Designing a minibinder against a DUF2931 family protein

A tyrosine on a β-strand, with a phenylalanine beside it and a second tyrosine close by, is the most distinctive residue of the site considered here. It belongs to the target, a DUF2931 family protein from Rhodanobacteraceae.

Target sequence: MRHIWILGISLTLISSLSACDQSEPGLPYQAWRIGFLAPQNMEAWTEQAIVEDVHGHTFYNYESGTVAMVYNPDSASWSRDIGWGKGKYVVGAALPKSVYVRWQSLVERQTYSVTLEIPELARRQMLLQAPALIEAAGSTHNKEYYNAVAVGLAPGGIVRIWITGPGLTAIPMMCVHAQIESIGPSQGQTNGTYAYSRDQLNPVAQAYLKTHTIPYGIWGC

Starting minibinder, 64 residues: MNVDDVEDVKVPIDEEEGVVSVRAKLDGVYYILDVSKEEYDETDLDDEEIAKDQLQAYIEEFLN

This is the structural model for those sequences.
């Protein structure tokens, strides 16, 4: 009689099926973040952003519209303190594989797109902790994970990525050139109309553009 | 696209800035759908109903 063999096989198969629906084992957090920013005064509008994780899951609706912005009457450089950008959390996902973004440079009146392939070094960084600066309420330093991808969108289609986290100093990871979207803003559906006209931009950005040309070449790559 | 086919709904941990992000899967892809925390806490809808409503609104805006 071989009854024991049949039961052992069935139990093993049942146990292995439940693992297929879980998020990446060993992630030290439940969510990570994608956020968008631009150089000082260089206002941008994200139209679409799509995230893919290393398990091939695709996540829609990550566009932010406006991006995180610092206004400076004298400079269009990247901010000294790169933050998280304006964005959203990705929940129940493995680490990021790629980010697609299509955006409007509101200062240039030019539309760009790019698919950013997230490097393995960036994913390894996202598993690390560092002491965080927490100034509010006189809190002690806590360790925080690098659970945020900050995507900088500059004129000329210059795109930079930093890996950061709460109270952490952002670490630069890559710089690439985006492609021009020749069909124009909103995939041509607005007949060339951008999200904001130049006279609708922040007054500091407007003043900067009255006295400066767009300083191409200062954003890297 | 039929939002009644939405599945695998999750609501993440409470968000800063008064937003709750609802994740839903439809036609093999995930969507992130933001709801104000005030609205989320006051509704009598369950998470799946919230996801369907928000996803319908997203589809209508996208197709506009």
């Amino acid at each position: 009689m071989r009854h024991i063999w049949i039961l052992g096989i069935s139990l093993t198969l049942i146990s292995s099926l439940s693992a297929c629906d879980q998020s990446e084992p060993g992630l030290p957090y439940q969510a990570w973040r994608i956020g968008f920013l631009a150089p000082q005064n260089m206002e941008a509008w994200t139209e679409q952003a799509i995230v893919e994780d290393v398990h091939g899951h695709t996540f829609y609706n990550y566009e932010s519209g406006t991006v995180a912005m610092v206004y400076n009457p004298d400079s269009a450089s990247w901010s000294r303190d790169i933050g998280w950008g304006k964005g959203k959390y990705v929940v129940g996902a493995a680490l990021p594989k790629s980010v697609y973004v299509r955006w409007q440079s509101l200062v240039e009146r030019q539309t760009y797109s790019v698919t950013l392939e997230i490097p393995e070094l960036a994913r390894r960084q996202m598993l690390l902790q560092a002491p965080a600066l927490i100034e509010a309420a006189g809190s002690t330093h806590n360790k925080e994970y690098y659970n945020a991808v900050a995507v900088g969108l500059a004129p000329g289609g210059i795109v930079r990525i930093w890996i950061t986290g709460p109270g952490l100093t952002a670490i630069p990871m890559m710089c690439v050139h985006a492609q021009i979207e020749s069909i124009g803003p909103s995939q041509g559906q607005t007949n060339g109309t951008y999200a904001y006209s130049r006279d609708q931009l922040n007054p500091v950005a407007q003043a900067y553009l009255k006295t400066h040309t767009i300083p191409y070449g200062i954003w890297g790559c | 696209m039929n939002v009644d086919d939405v599945e695998d709904v999750k609501v993440p941990i409470d968000e800063e800035e008064g937003v709750v992000s609802v994740r839903a899967k439809l036609d093999g892809v995930y969507y992130i759908l933001d709801v104000s925390k005030e609205e989320y806490d006051e509704t009598d809808l369950d998470d799946e109903e919230i996801a369907k409503d928000q996803l319908q609104a997203y589809i209508e805006e996208f197709l506009n």

All structures and effects on binding below were computed rather than measured, and may be mistaken. In each round, changes were made to the incumbent, the best design so far, and the variant was compared with it.

Round 1. The changes I13V/R23K/L33N shortened a side chain in the binder's first strand, exchanged one positive residue for another in the second, and made a loop leucine polar. The old residues had no assignable contacts, because the starting design could not be placed reliably on the target. Against the incumbent, these changes were predicted to leave a poorer binder. The variant's placement was equally uncertain, so no contact explained the loss, and the starting design stayed.

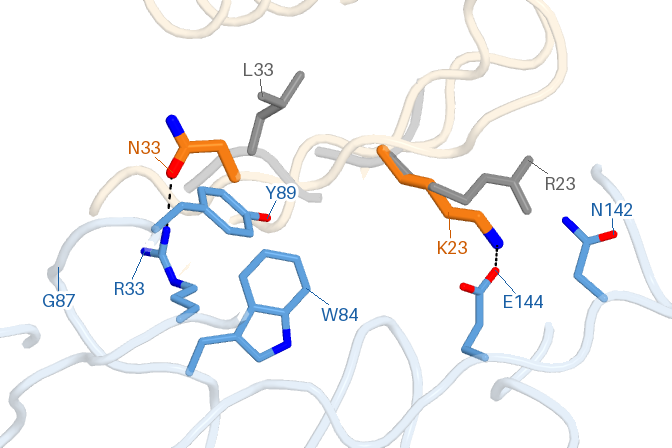
R23K and L33N near target R33, W84 and Y89, with the old binder laid onto the new pose, old side chains in gray, new ones in orange and target residues in blue. Only one of the repeated predictions is pictured each time, with dashes for its possible hydrogen bonds; a bond that most other predictions lack is treated as absent in the text.

Round 2. E15V/Y30R removed a negative charge from a binder loop and replaced an aromatic ring in the third strand with a positive side chain. Neither old residue had a known partner. When binding to the target was assessed, the variant was predicted to bind less strongly than the incumbent. It found no convincing position and was dropped.

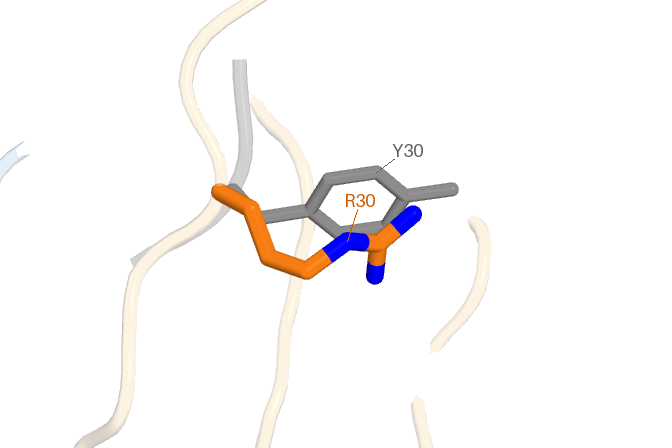
Y30R, with the old binder laid onto the new pose and no target residue close enough to draw.

Round 3. Y31A/D34Y took a ring from the binder's third strand and put one in place of a nearby loop aspartate, again at positions with undefined contacts. The computed affinity trailed that of the incumbent. With no dependable model of the complex, the cost could not be traced to either change.

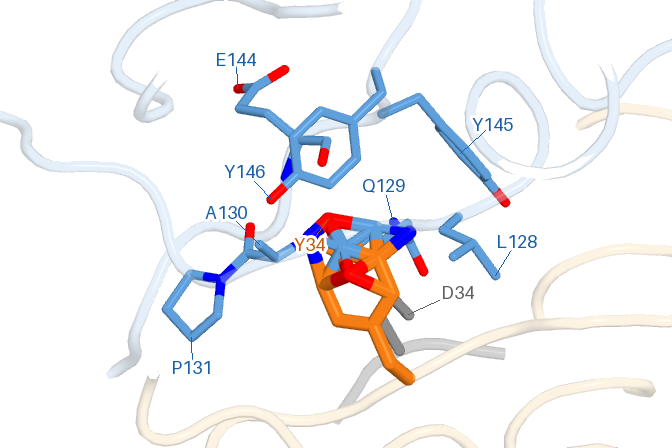
D34Y near target P131, Y145 and Y146, with the old binder laid onto the new pose.

Round 4. R23T/I32V put smaller, β-branched residues into the binder's second and third strands, where the original partners were unknown. Carrying this pair, the binder was expected to attach less firmly. Threonine and valine generally suit strands, but no clear binding mode emerged, and the pair was set aside.

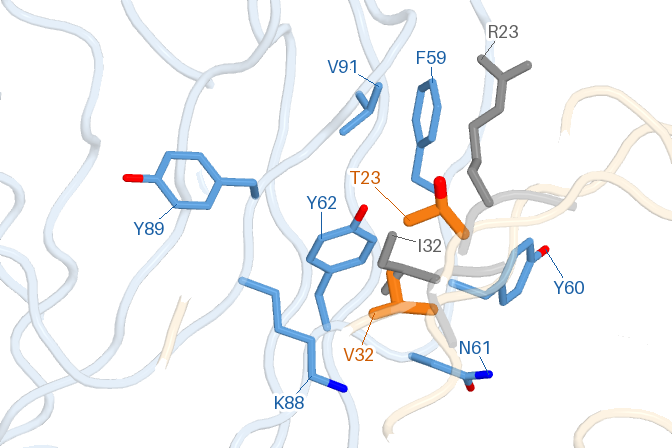
I32V and R23T near target F59, Y60, K88 and V91.

Round 5. R23L/V29I made binder position 23 hydrophobic and slightly enlarged a third-strand side chain. What the old residues touched remained unresolved. With these changes, the binder was expected to bind less tightly. The added nonpolar surface brought no well-defined interface, and the incumbent held.

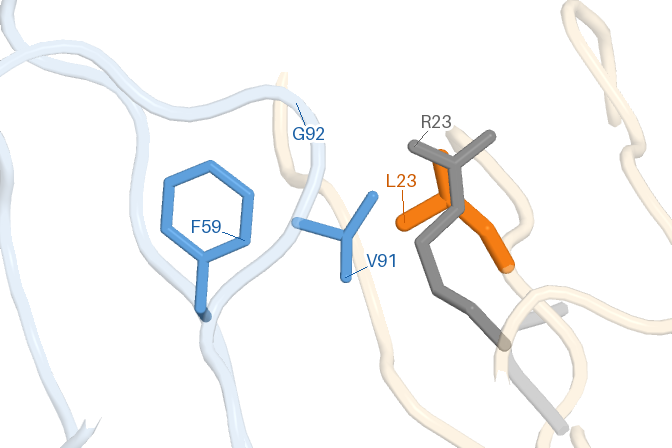
R23L near target F59, V91 and G92.

Round 6. Y30V/Y58W replaced two binder tyrosines without established contacts, shrinking one in the third strand and enlarging one in the second helix. So here was the prediction for this variant: it bound the target worse. Its position was too doubtful to suggest why.

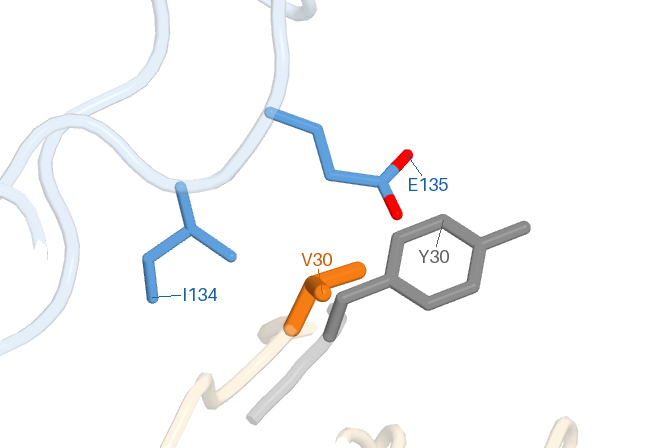
Y30V near target I134 and E135, with the old binder laid onto the new pose.

Round 7. E15K/R23H/I32A, made once more on the unplaced starting design, reversed a loop charge, put histidine in the second strand and cut a third-strand side chain to a methyl group. Against the incumbent, the trio was predicted to make a poorer binder. There were again no trustworthy contacts to interpret, and nothing was carried forward.

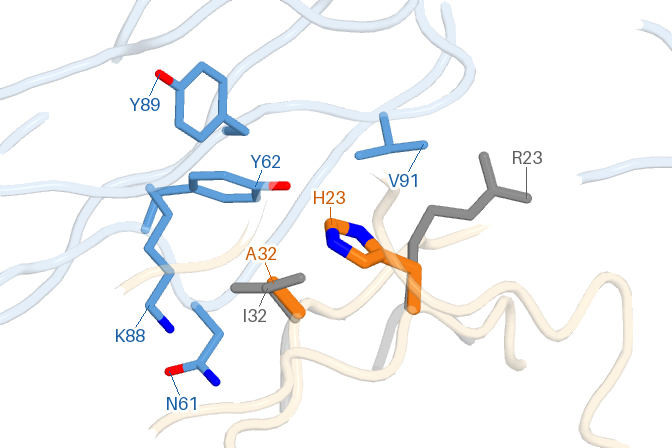
I32A and R23H near target N61, K88, Y89 and V91, with the old binder laid onto the new pose.

Round 8. Y30L/I32D altered two side chains on the same face of the binder's third strand, neither with a known partner, and gave that face a negative charge. Assessed for binding, the variant was modelled as holding the target less strongly than the incumbent. Burying an aspartate is usually costly, but without a settled pose that explanation could not be checked.

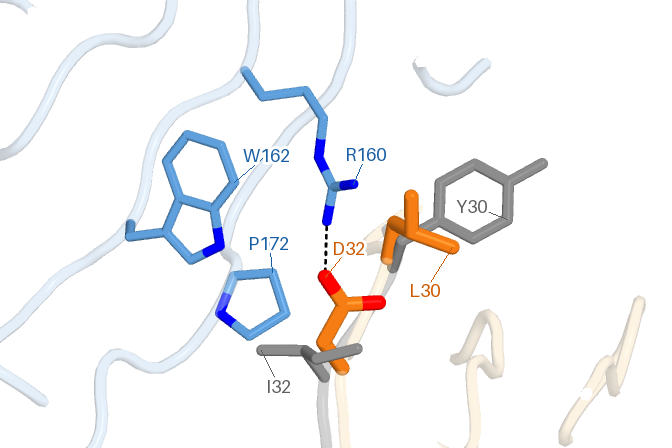
I32D and Y30L near target R160, W162 and P172, with the old binder laid onto the new pose.

Round 9. P12H/I32L replaced a proline in the binder's first strand and exchanged a third-strand isoleucine for its isomer. Neither old residue had identifiable contacts. The predicted affinity far exceeded that of the incumbent, and the variant took its place. A defined interface now appeared. Binder H12 lay against target A31, Y89 and V91. Binder L32 nestled among target F59, Y60, K88 and V90, and its backbone hydrogen-bonded to the backbone of Y60 and to K88. Leucine branches farther from the main chain than isoleucine, which may have let the strands pair while filling space that valine, alanine and aspartate could not fill well. Histidine, for its part, offered a flat ring and removed proline's constraint on the strand. Either change, or both, could have produced the gain.

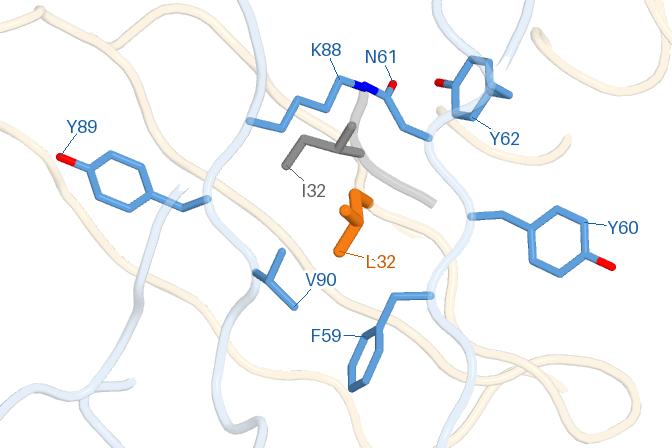
I32L among target F59, Y60, K88 and V90.

Round 10. Y31F/Y58W altered two binder tyrosines: Y31 had rested against target Y60, and Y58 against target Y62. Carrying these changes, the binder was predicted to attach less firmly, and they were discarded. F31 still met target Y60, but W58 touched target I4 instead of Y62. The pose shifted, and binder L32 traded its packing against target Y60 for Y62. The larger ring may have unsettled the interface, although the hydroxyl lost at position 31 could also have mattered.

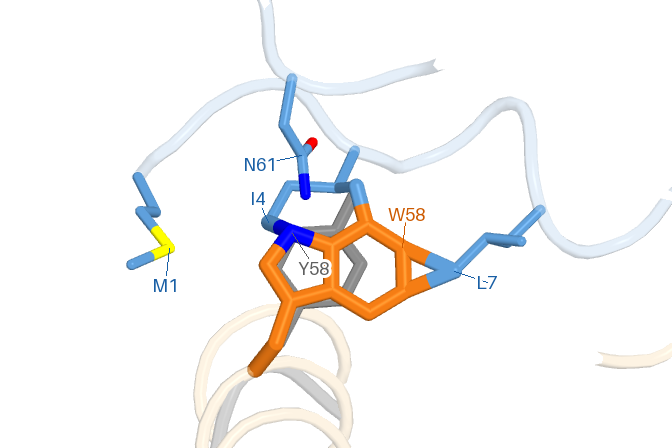
Y58W near target M1, I4, L7 and N61, with the old binder laid onto the new pose.

Round 11. L45G/Q54A trimmed a binder loop leucine that had no lasting contact with the target and a second-helix glutamine that only grazed target Y62. With this pair, the binder was expected to bind far less tightly, so the incumbent stayed. Neither new residue engaged the target consistently. The binder moved, and its D14 lost both a hydrogen bond and packing with target Y89. One plausible reading was that glycine loosened the fold, or that the trimmed side chains had supported the interface indirectly.

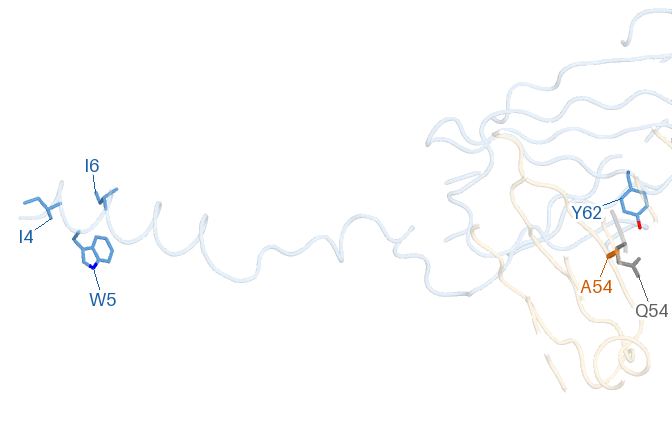
Q54A near target I4, W5, I6 and Y62.

Round 12. V6A/E15D shortened two binder loop residues, neither in regular contact with the target, while keeping the negative charge at position 15. So here was the prediction: the variant bound the target better, and it became the incumbent. A6 and D15 also stayed off the interface, while the pose shifted and binder R23 lost its packing against target F59. These contacts did not explain the improvement.

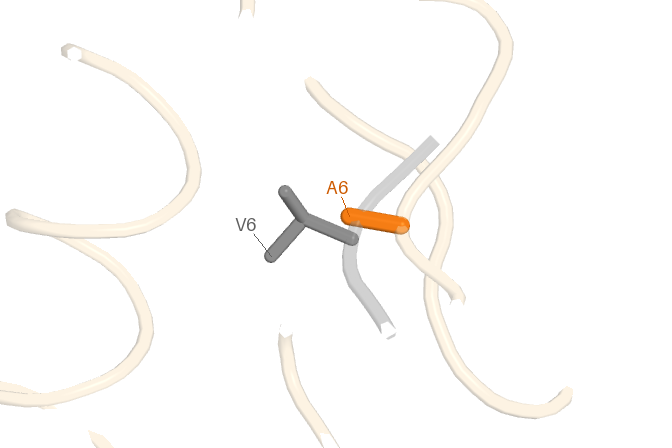
V6A, with no target residue close enough to draw.

Round 13. L32F/D34N enlarged the binder leucine that sat against target F59, K88 and V90, and neutralized the aspartate beside target K88. Against the incumbent, these changes were predicted to leave a far poorer binder, and they were not kept. F32 retained the backbone bond to target Y60 and reached further, to I34, V51 and N61, but its other backbone bond switched from K88 to N61. Binder N34 still touched target K88, and binder R23 regained target F59. More contacts thus did not mean a better design. The ring may have crowded the paired strands, and losing a negative charge beside a lysine may have weakened an attraction.

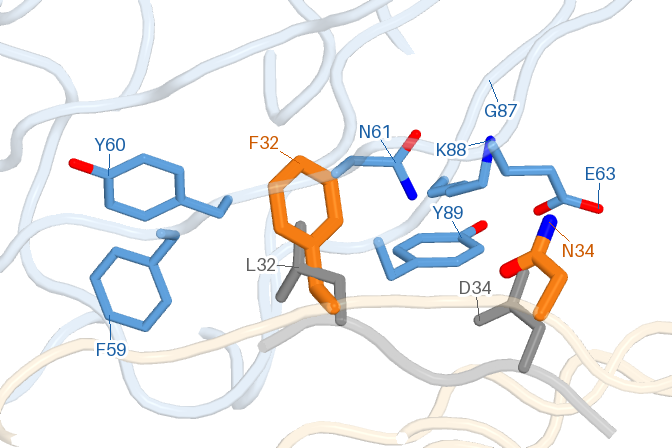
L32F and D34N near target F59, Y60, N61 and K88.

Round 14. R23G/Y31L removed the binder arginine that lay against target V91 and hydrogen-bonded to its backbone, and replaced the tyrosine that met target Y60. On assessment, the variant was predicted to bind far less strongly than the incumbent and was dropped. It could no longer be placed reliably. Losing the arginine's bond, losing the aromatic contact and putting a flexible glycine in a strand were all possible causes.

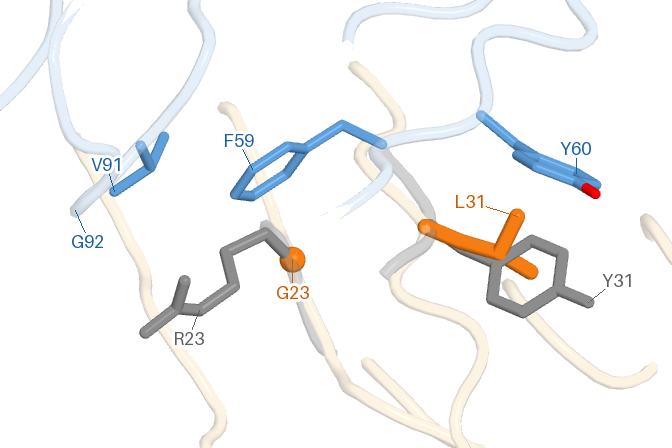
Y31L and R23G near target F59, Y60, V91 and G92, with the variant laid onto the earlier design's pose.

Round 15. S21A/D27E/Y58V changed three parts of the binder. S21 in the second strand had only brushed target Y89 and V91, D27 in a loop had no persistent partner, and Y58 had leaned on target Y62. The computed affinity far exceeded that of the incumbent, and all three changes were kept. A21 now sat against target Y89, V58 maintained the contact with Y62, and E27 remained off the interface. Alanine may have suited the aromatic surface better than serine's hydroxyl, and a compact valine may have fitted beside Y62 more easily than tyrosine or tryptophan. No variant separated these contributions.

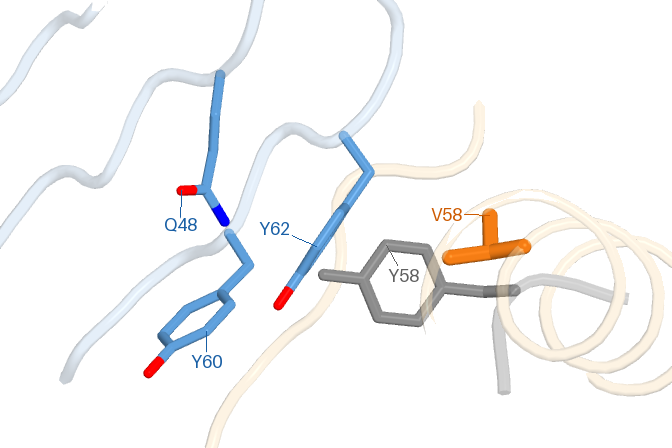
Y58V near target Q48, Y60 and Y62.

The best design was the one from round 15. It carried V6A/P12H/E15D/S21A/D27E/I32L/Y58V, had a confidently modelled interface, and was predicted to bind far better than the start.

Final sequence: MNVDDAEDVKVHIDDEEGVVAVRAKLEGVYYLLDVSKEEYDETDLDDEEIAKDQLQAVIEEFLN

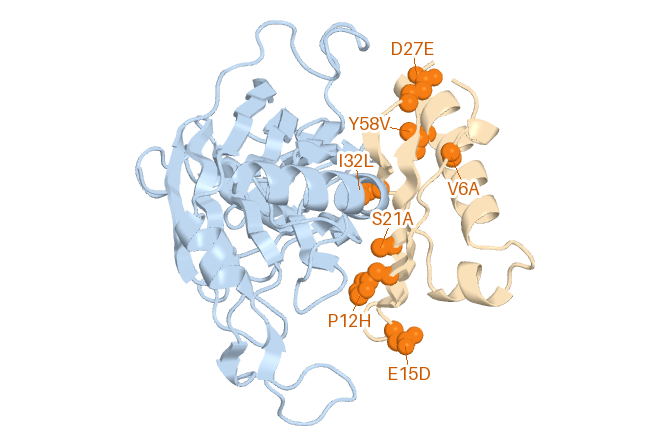
The whole final complex, with the target in pale blue, the binder in pale orange and side chains that differ from the start as orange spheres.

Against this target, the predictions favored a binder strand paired with the target's own: the backbone of binder Y30 bonded to target T58 and Y60, and that of L32 to Y60. Position 32 did best with leucine, a medium-sized hydrophobic residue lying against target F59, K88 and V90. Binder tyrosines at 30 and 31 covered target H57 and F59 on one side and Y60 and Y62 on the other, with binder V29 also meeting Y60.

Around target Y89 and V91, the favored arrangement had histidine at binder position 12, a small nonpolar residue at 21, and hydrogen bonds from D14 and R23. Target Y62 was met by a hydrophobic helix face made of a compact V58 with F62 and L63.

The predictions disfavored variants with an aromatic, small or charged residue at binder position 32, tryptophan at 58, glycine at 45, or replacements for R23, Y30, Y31 or D34. Each of those changes came with others, so these cautions apply most securely to the combinations tried.